Client: My target is a bacterial 6-phosphogluconate phosphatase: MILPTETTQSDPIRPTAPTAPTAPVAPVELVIFDCDGVLVDSERIAARVNVALGAELGWPLTEEEVVRRFIGRSSASIRELVAARIGAERARVWDERFVTLHAEAVDAGLTPVDGLPEALDAITLPTCVASSGSHEKMRHTLGRTGLYERFEGRIHSATEVSRGKPAPDLFLYAARRMGVDPAACVVVEDSRPGVEAARAAGMRSFGYAGGLTPAATLSGPGTVVFTDMRDLPSLIAAAGTAAGTSRA

My starting minibinder is: MSRRALRELLAILERRLQRLQRELRRNGSKDDKYSIESTREQIQRVRAALKNGPSDDILDYYMSF

Here is the predicted structure of the unmutated complex.
Amino acid sequence: MILPTETTQSDPIRPTAPTAPTAPVAPVELVIFDCDGVLVDSERIAARVNVALGAELGWPLTEEEVVRRFIGRSSASIRELVAARIGAERARVWDERFVTLHAEAVDAGLTPVDGLPEALDAITLPTCVASSGSHEKMRHTLGRTGLYERFEGRIHSATEVSRGKPAPDLFLYAARRMGVDPAACVVVEDSRPGVEAARAAGMRSFGYAGGLTPAATLSGPGTVVFTDMRDLPSLIAAAGTAAGTSRA
Amino acid sequence: MSRRALRELLAILERRLQRLQRELRRNGSKDDKYSIESTREQIQRVRAALKNGPSDDILDYYMSF
Repeated sequence: MILPTETTQSDPIRPTAPTAPTAPVAPVELVIFDCDGVLVDSERIAARVNVALGAELGWPLTEEEVVRRFIGRSSASIRELVAARIGAERARVWDERFVTLHAEAVDAGLTPVDGLPEALDAITLPTCVASSGSHEKMRHTLGRTGLYERFEGRIHSATEVSRGKPAPDLFLYAARRMGVDPAACVVVEDSRPGVEAARAAGMRSFGYAGGLTPAATLSGPGTVVFTDMRDLPSLIAAAGTAAGTSRA
Repeated sequence: MSRRALRELLAILERRLQRLQRELRRNGSKDDKYSIESTREQIQRVRAALKNGPSDDILDYYMSF
């Protein structure tokens, strides 16, 4: 006999926030981290470089404008935006100078995201990385920030899958490599394509809005937005016990 | 990427490599070894691009950061 979910004695259900659950949640067994903007504070560096280039090449932009216009876009899309404002020749110069200025700025000041190392020390679940960046990039950025060894053997790149974020392919690949059901994974992300990829993969996510990404761009079903990495271990623990809270 | 931009990038990467190697000798950190490995691979890519002529491949590689 197939029965509907047992009706509780609770009062009439009030409308809830738009992020209502769609299915029973599994315990959390794996934490999948994005790299840029989650593990390493690379987005501030990129934003500063773009501000400097705008001033140099004739499209003055504030940091807030760089975030609004460029975050979440492919490099081809950004080049088209720049070309529309200052012409194709200066847009090509922008891209070339971005590469060299960004490399110098990374060397001068790339750090872990604020509070991230403390959060990692407190998380007792298995962890891995899933990034749009290449393995070469992550060896440098995670190496320079003292984070690579923590994840050695558990780093996954979009270069290993057919489709990158917002397609689910990368996160599903990471879950399979780690031997964990997608329903038992949580994703830590700071981008719209990233939280969309998590949803497409059937995974819950924690959207980090403590950096430059506006909280509103991360909101949606199955995503809890937060602003302080130091809160992440408690958020993960709460998610792991929500469906199966013991009466002990 | 232009030849001028590639030469500038190569100089940046060579300085990075020298710095990382000094830090590794002082500290012995395994994380420095990963950065050194990546930097050597990047130097090889840039040198190949200088020999083979510019292409969109190396620009696209760096713009995916």

How does it sit?

Consultant: Its three helices meet a mostly helical surface. On helix 1, Leu9 rests against target Val99 and Arg16 pairs with target Asp107. Helix 2 runs along target residues 136 to 152, while helix 3 and the tail reach target Ser75, Phe98 and Lys137. All structures and binding effects here are computed, not measured, and may be mistaken.

Client: With the start as baseline, is the S35K/E37S/E41R variant a stronger binder?

Consultant: No, it is predicted to be far weaker, with no reliable pose. The substitutions remove the salt bridges from binder Glu37 and Glu41 to target Arg139 and add positive charge nearby. Lysine may also crowd the spot where binder Ser35 bonds to the target backbone.

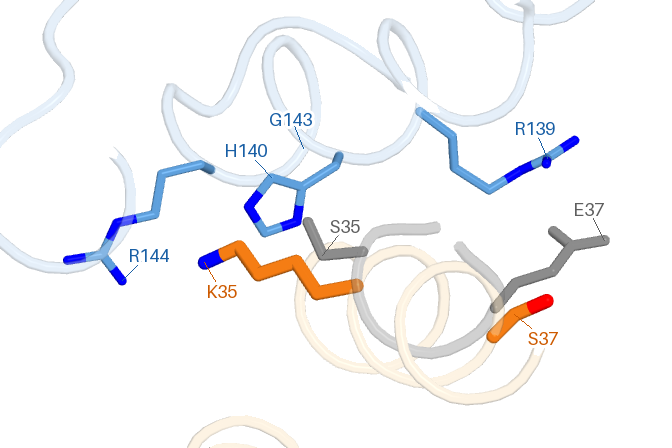
S35K and E37S near target Arg139, His140 and Arg144, with old side chains gray, new ones orange and target residues blue. The close-ups each come from a single predicted structure, whose polar contacts are dashed; the text counts only contacts that most of the models share.

Client: Does A5H/R45W/F65Y strengthen or weaken the complex?

Consultant: It weakens it greatly in the prediction. Binder His5 gains a hydrogen bond to target Glu96, but Trp45 cannot keep arginine's salt bridge to target Glu136. Tyr65 also loses phenylalanine's contacts with target His102 and Lys137, perhaps loosening the tail.

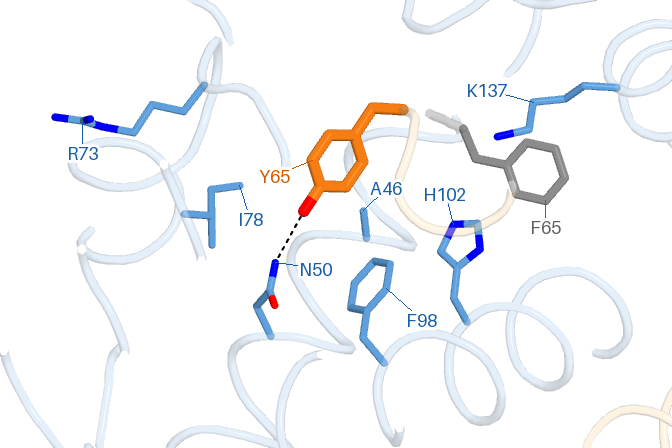
F65Y with target Phe98, His102 and Lys137.

Client: Tell me what E8R/L59F/Y61F does to affinity.

Consultant: It lowers predicted affinity sharply. Binder Arg8 ends a charge clash with target Glu104, and Phe59 reaches target Val99. However, Phe61 lacks the hydroxyl that bonded to target Glu136, and binder Asp32 loses its salt bridge to target Arg144. Those losses may outweigh the gains.

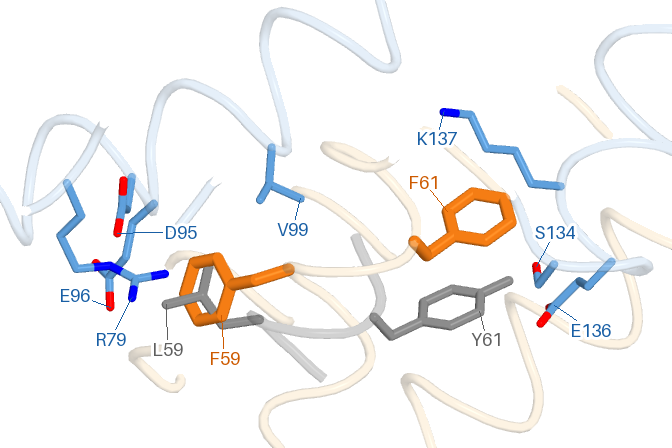
L59F and Y61F with target Asp95, Val99, Glu136 and Lys137.

Client: Is E8L/L9E/L20D a stronger binder than the baseline?

Consultant: No, it is computed to be much weaker, and its placement is uncertain. Binder Leu9 and Leu20 lie against target Val99 and Arg144. Acids are poor replacements for such greasy packing, which may explain the result.

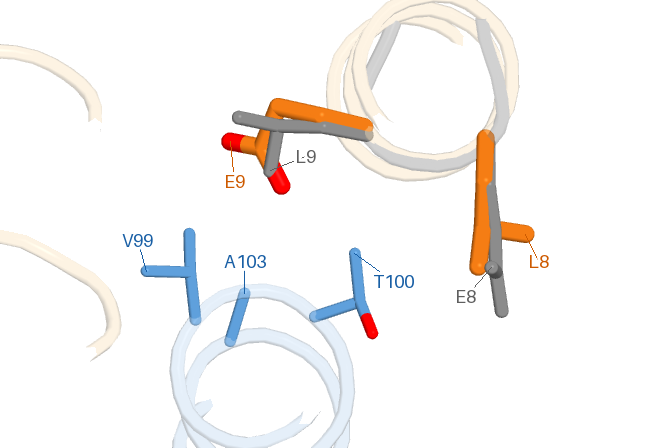
L9E and E8L laid onto the baseline pose, near target Val99, Thr100 and Ala103.

Client: Does D31N/S35A/S38G strengthen or weaken the complex?

Consultant: It strengthens the modelled complex and becomes the baseline. Binder Asp31 sat beside target Glu149, acid against acid. Neutral Asn31 hydrogen-bonds to that side chain and to the backbone of target Gly146, Tyr148 and Glu149. Ala35 gives up serine's hydrogen bonds but packs against target Gly143, while Gly38 makes little contact. Relieving the repulsion plausibly helps, though the three effects cannot be separated.

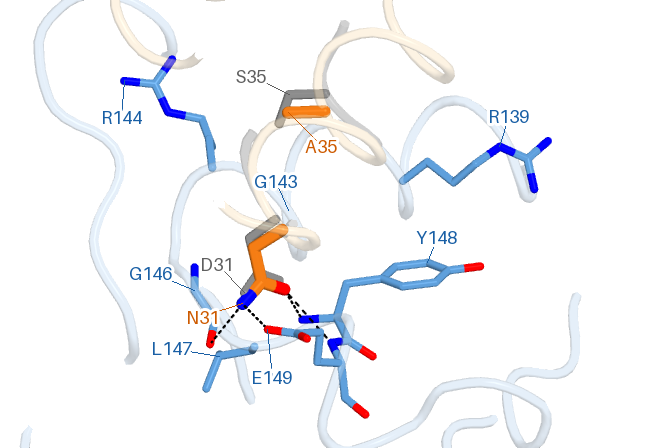
D31N and S35A with target Gly143, Arg144, Gly146, Tyr148 and Glu149.

Client: What does L9F/Y34E/L59F do to affinity?

Consultant: It lowers it, the prediction says. Both phenylalanines add contacts, and binder Glu34 pairs with target Arg139. But where Tyr34 donated a hydrogen bond to target Glu152, two negative charges now meet, a possible cause.

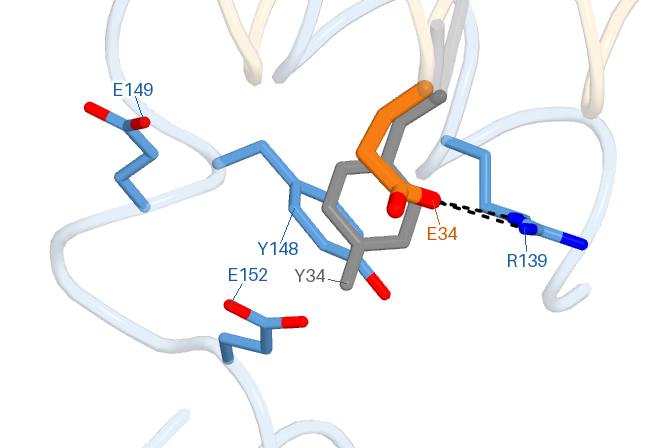
Y34E with target Arg139, Tyr148 and Glu152.

Client: Is L9R/N31Q/S64G a stronger binder?

Consultant: No, it is expected to be far weaker, without a dependable pose. Arginine brings charge to the hydrophobic contact with target Val99, and glutamine may be too long to reproduce binder Asn31's backbone bonds. The replaced Ser64 only grazes the target.

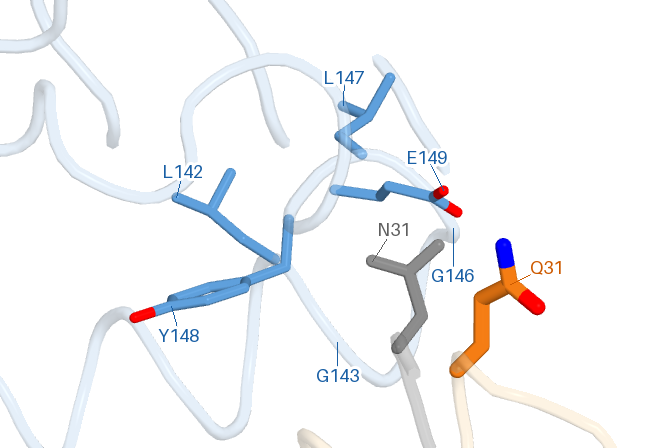
N31Q with target Gly146, Tyr148 and Glu149.

Client: Does R16D/K30W/N31R strengthen or weaken the complex?

Consultant: It is predicted to weaken it severely, leaving no clear binding position. The substitutions remove two salt bridges, binder Arg16 to target Asp107 and binder Lys30 to target Glu152. Asp16 would probably repel its former partner, and Arg31 may be too bulky for asparagine's niche.

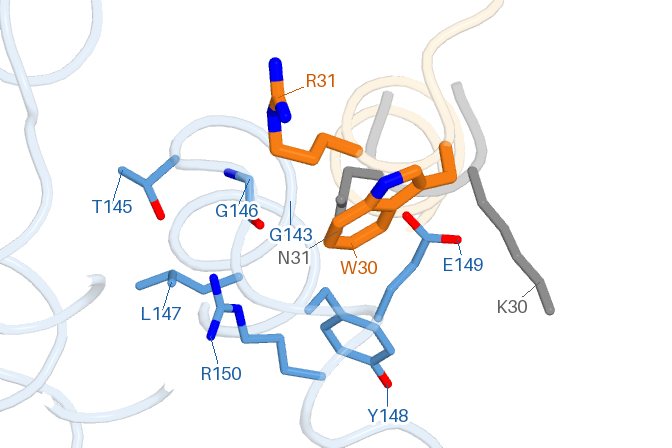
N31R and K30W laid onto the baseline pose, near target Gly143, Gly146 and Glu149.

Client: Tell me what E37R/R45M/F65H does to affinity.

Consultant: It raises computed affinity, so this variant is the new baseline. In the previous one, binder Phe65 lay on a hydrophobic patch including target Phe70 and Ile71. His65 instead bonds to the backbone of target Ser132, packs against Gly133 and reaches Lys137 through its own backbone. That anchoring may pay for two apparent costs: binder Arg37 sits beside positive target Arg139, and Met45 gives up the salt bridge to target Glu136.

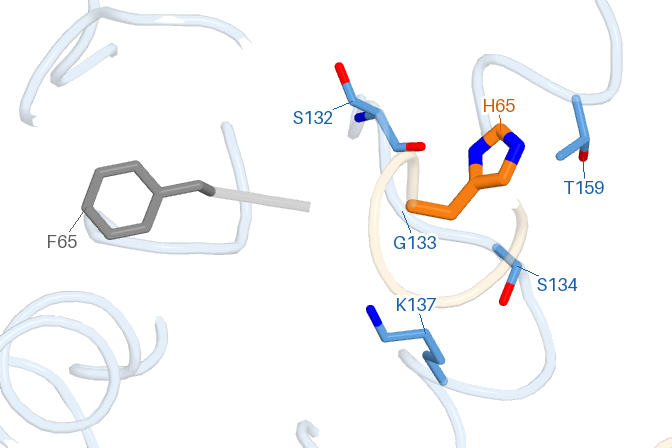
F65H with target Ser132, Gly133 and Lys137, the old binder laid onto the new pose.

Client: Is A5G/E8M/N31S a stronger binder than that baseline?

Consultant: No, weaker by prediction. Binder Gly5 and Met8 only brush target Glu96 and Thr100. Ser31, shorter than asparagine, loses the hydrogen bonds to target Tyr148 and Glu149. All three contacts thin out, so any could contribute.

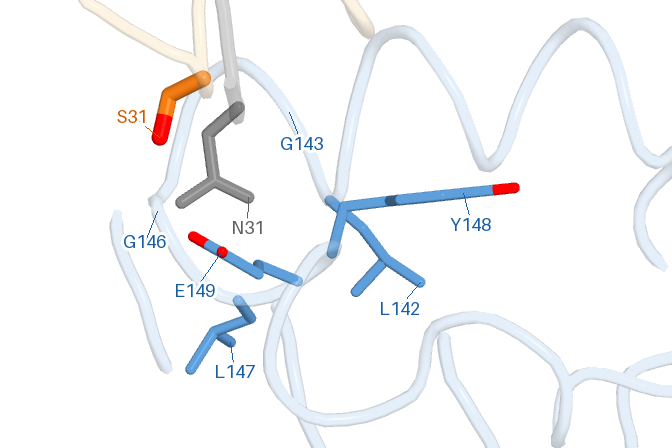
N31S with target Gly143, Gly146, Tyr148 and Glu149.

Client: Does S2H/G38E/Q42Y strengthen or weaken the complex?

Consultant: It weakens the modelled complex considerably. Binder His2 keeps the bonds to target Glu96, Glu38 gains bonds to target His135, Glu136 and Thr159, and Tyr42 trades a bond to the Glu136 backbone for packing. But the binder shifts, and helix 1 loses contacts. The larger side chains may be pushing it out of place.

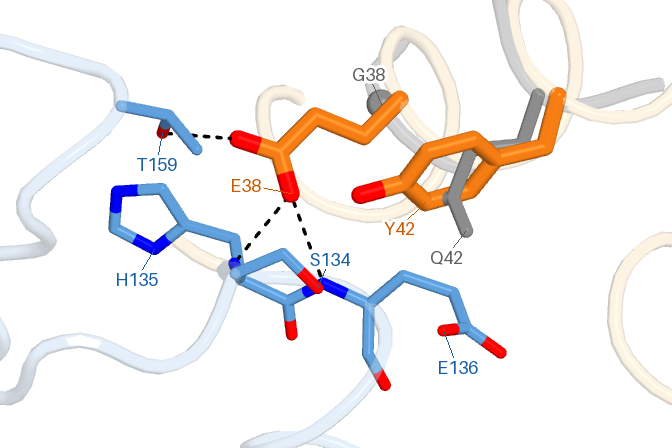
G38E and Q42Y with target Ser134, His135, Glu136 and Thr159, the old binder laid onto the new pose.

Client: What does R15K/Y62R/S64R do to affinity?

Consultant: It lowers predicted affinity. Binder Lys15 drops arginine's salt bridge to target Glu104. Arg62 pairs with target Asp95 but abandons tyrosine's packing against Val99 and Lys137, and Arg64 makes little contact. The pose moves, and the new ion pair apparently does not compensate.

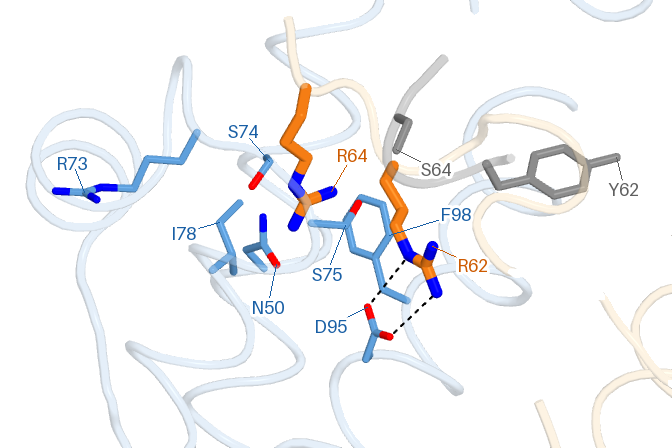
Y62R and S64R with target Ser75, Asp95 and Phe98, the old binder laid onto the new pose.

Client: Is K30Y/R37K/Q42I a stronger binder?

Consultant: No, it is computed to be much weaker. Binder Lys37 behaves like arginine, but Tyr30 loses the salt bridge to target Glu152, and Ile42 cannot hydrogen-bond to the target Glu136 backbone as glutamine did. Helix 2 may depend on those polar links.

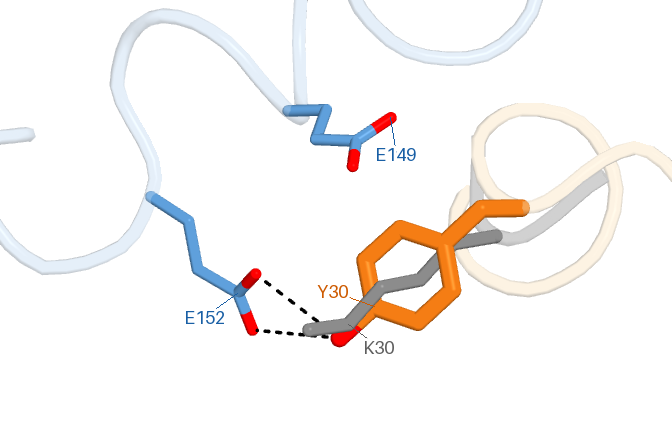
K30Y with target Glu149 and Glu152.

Client: Does E8D/Y34L/Y61L strengthen or weaken the complex?

Consultant: It is expected to weaken it greatly, and no trustworthy pose emerges. Besides shortening the side chain against target Thr100, it removes two binder tyrosines, one bonded to target Glu152, the other to target Ser134 and Glu136. Leucine offers neither ring nor hydroxyl, a likely handicap.

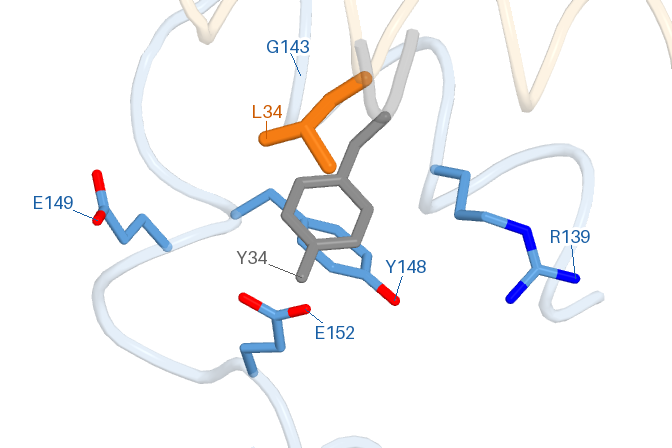
Y34L with target Arg139, Tyr148 and Glu152.

Client: Tell me what E8A/Y34F/M63F does to affinity.

Consultant: It lowers it in the prediction. Binder Ala8 scarcely reaches target Thr100, and Phe34 still packs but cannot bond to target Glu152. Phe63 touches only target Val99, whereas flexible methionine also reached Ser75, Asp95 and Phe98. These losses may add up.

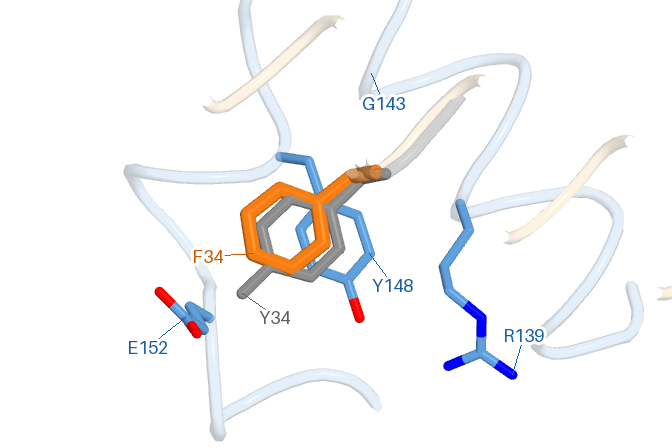
Y34F with target Arg139, Tyr148 and Glu152.

Client: Which design comes out best?

Consultant: The one carrying D31N/S35A/S38G and E37R/R45M/F65H, with a confidently modelled interface and far stronger predicted binding than the start: MSRRALRELLAILERRLQRLQRELRRNGSKNDKYAIRGTREQIQMVRAALKNGPSDDILDYYMSH

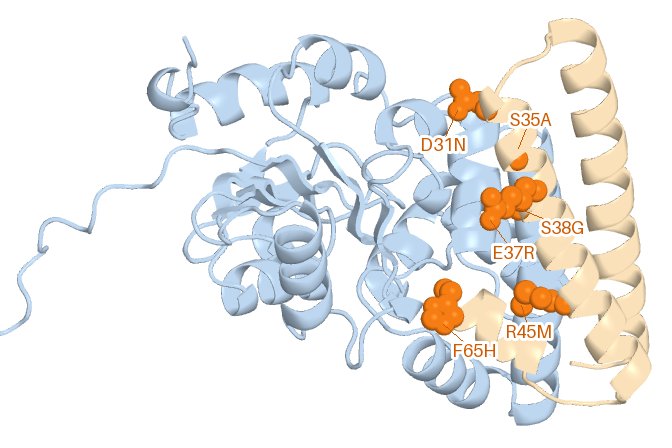
The final complex, target pale blue and binder pale orange, with side chains that differ from the start as orange spheres.

Client: So what does this target want from a binder?

Consultant: Substitutions came in groups, so single positions remain inferences. On binder helix 1, the predictions favor leucine at 9 against target Val99, and arginines at 15 and 16 for target Glu104 and Asp107. On helix 2, they favor Lys30 and Tyr34 for target Glu152, Asn31 for the backbone around target Glu149, small residues at 35 and 38, and Gln42 for the target Glu136 backbone. Toward the tail, they favor Tyr61's hydroxyl, packing from Tyr62 and Met63, and His65 beside target Ser132.

They argue against charge at binder position 9, acids at 16, 31 or 34, bulk at 35 or 38, and stripping the hydroxyls from Tyr34 and Tyr61.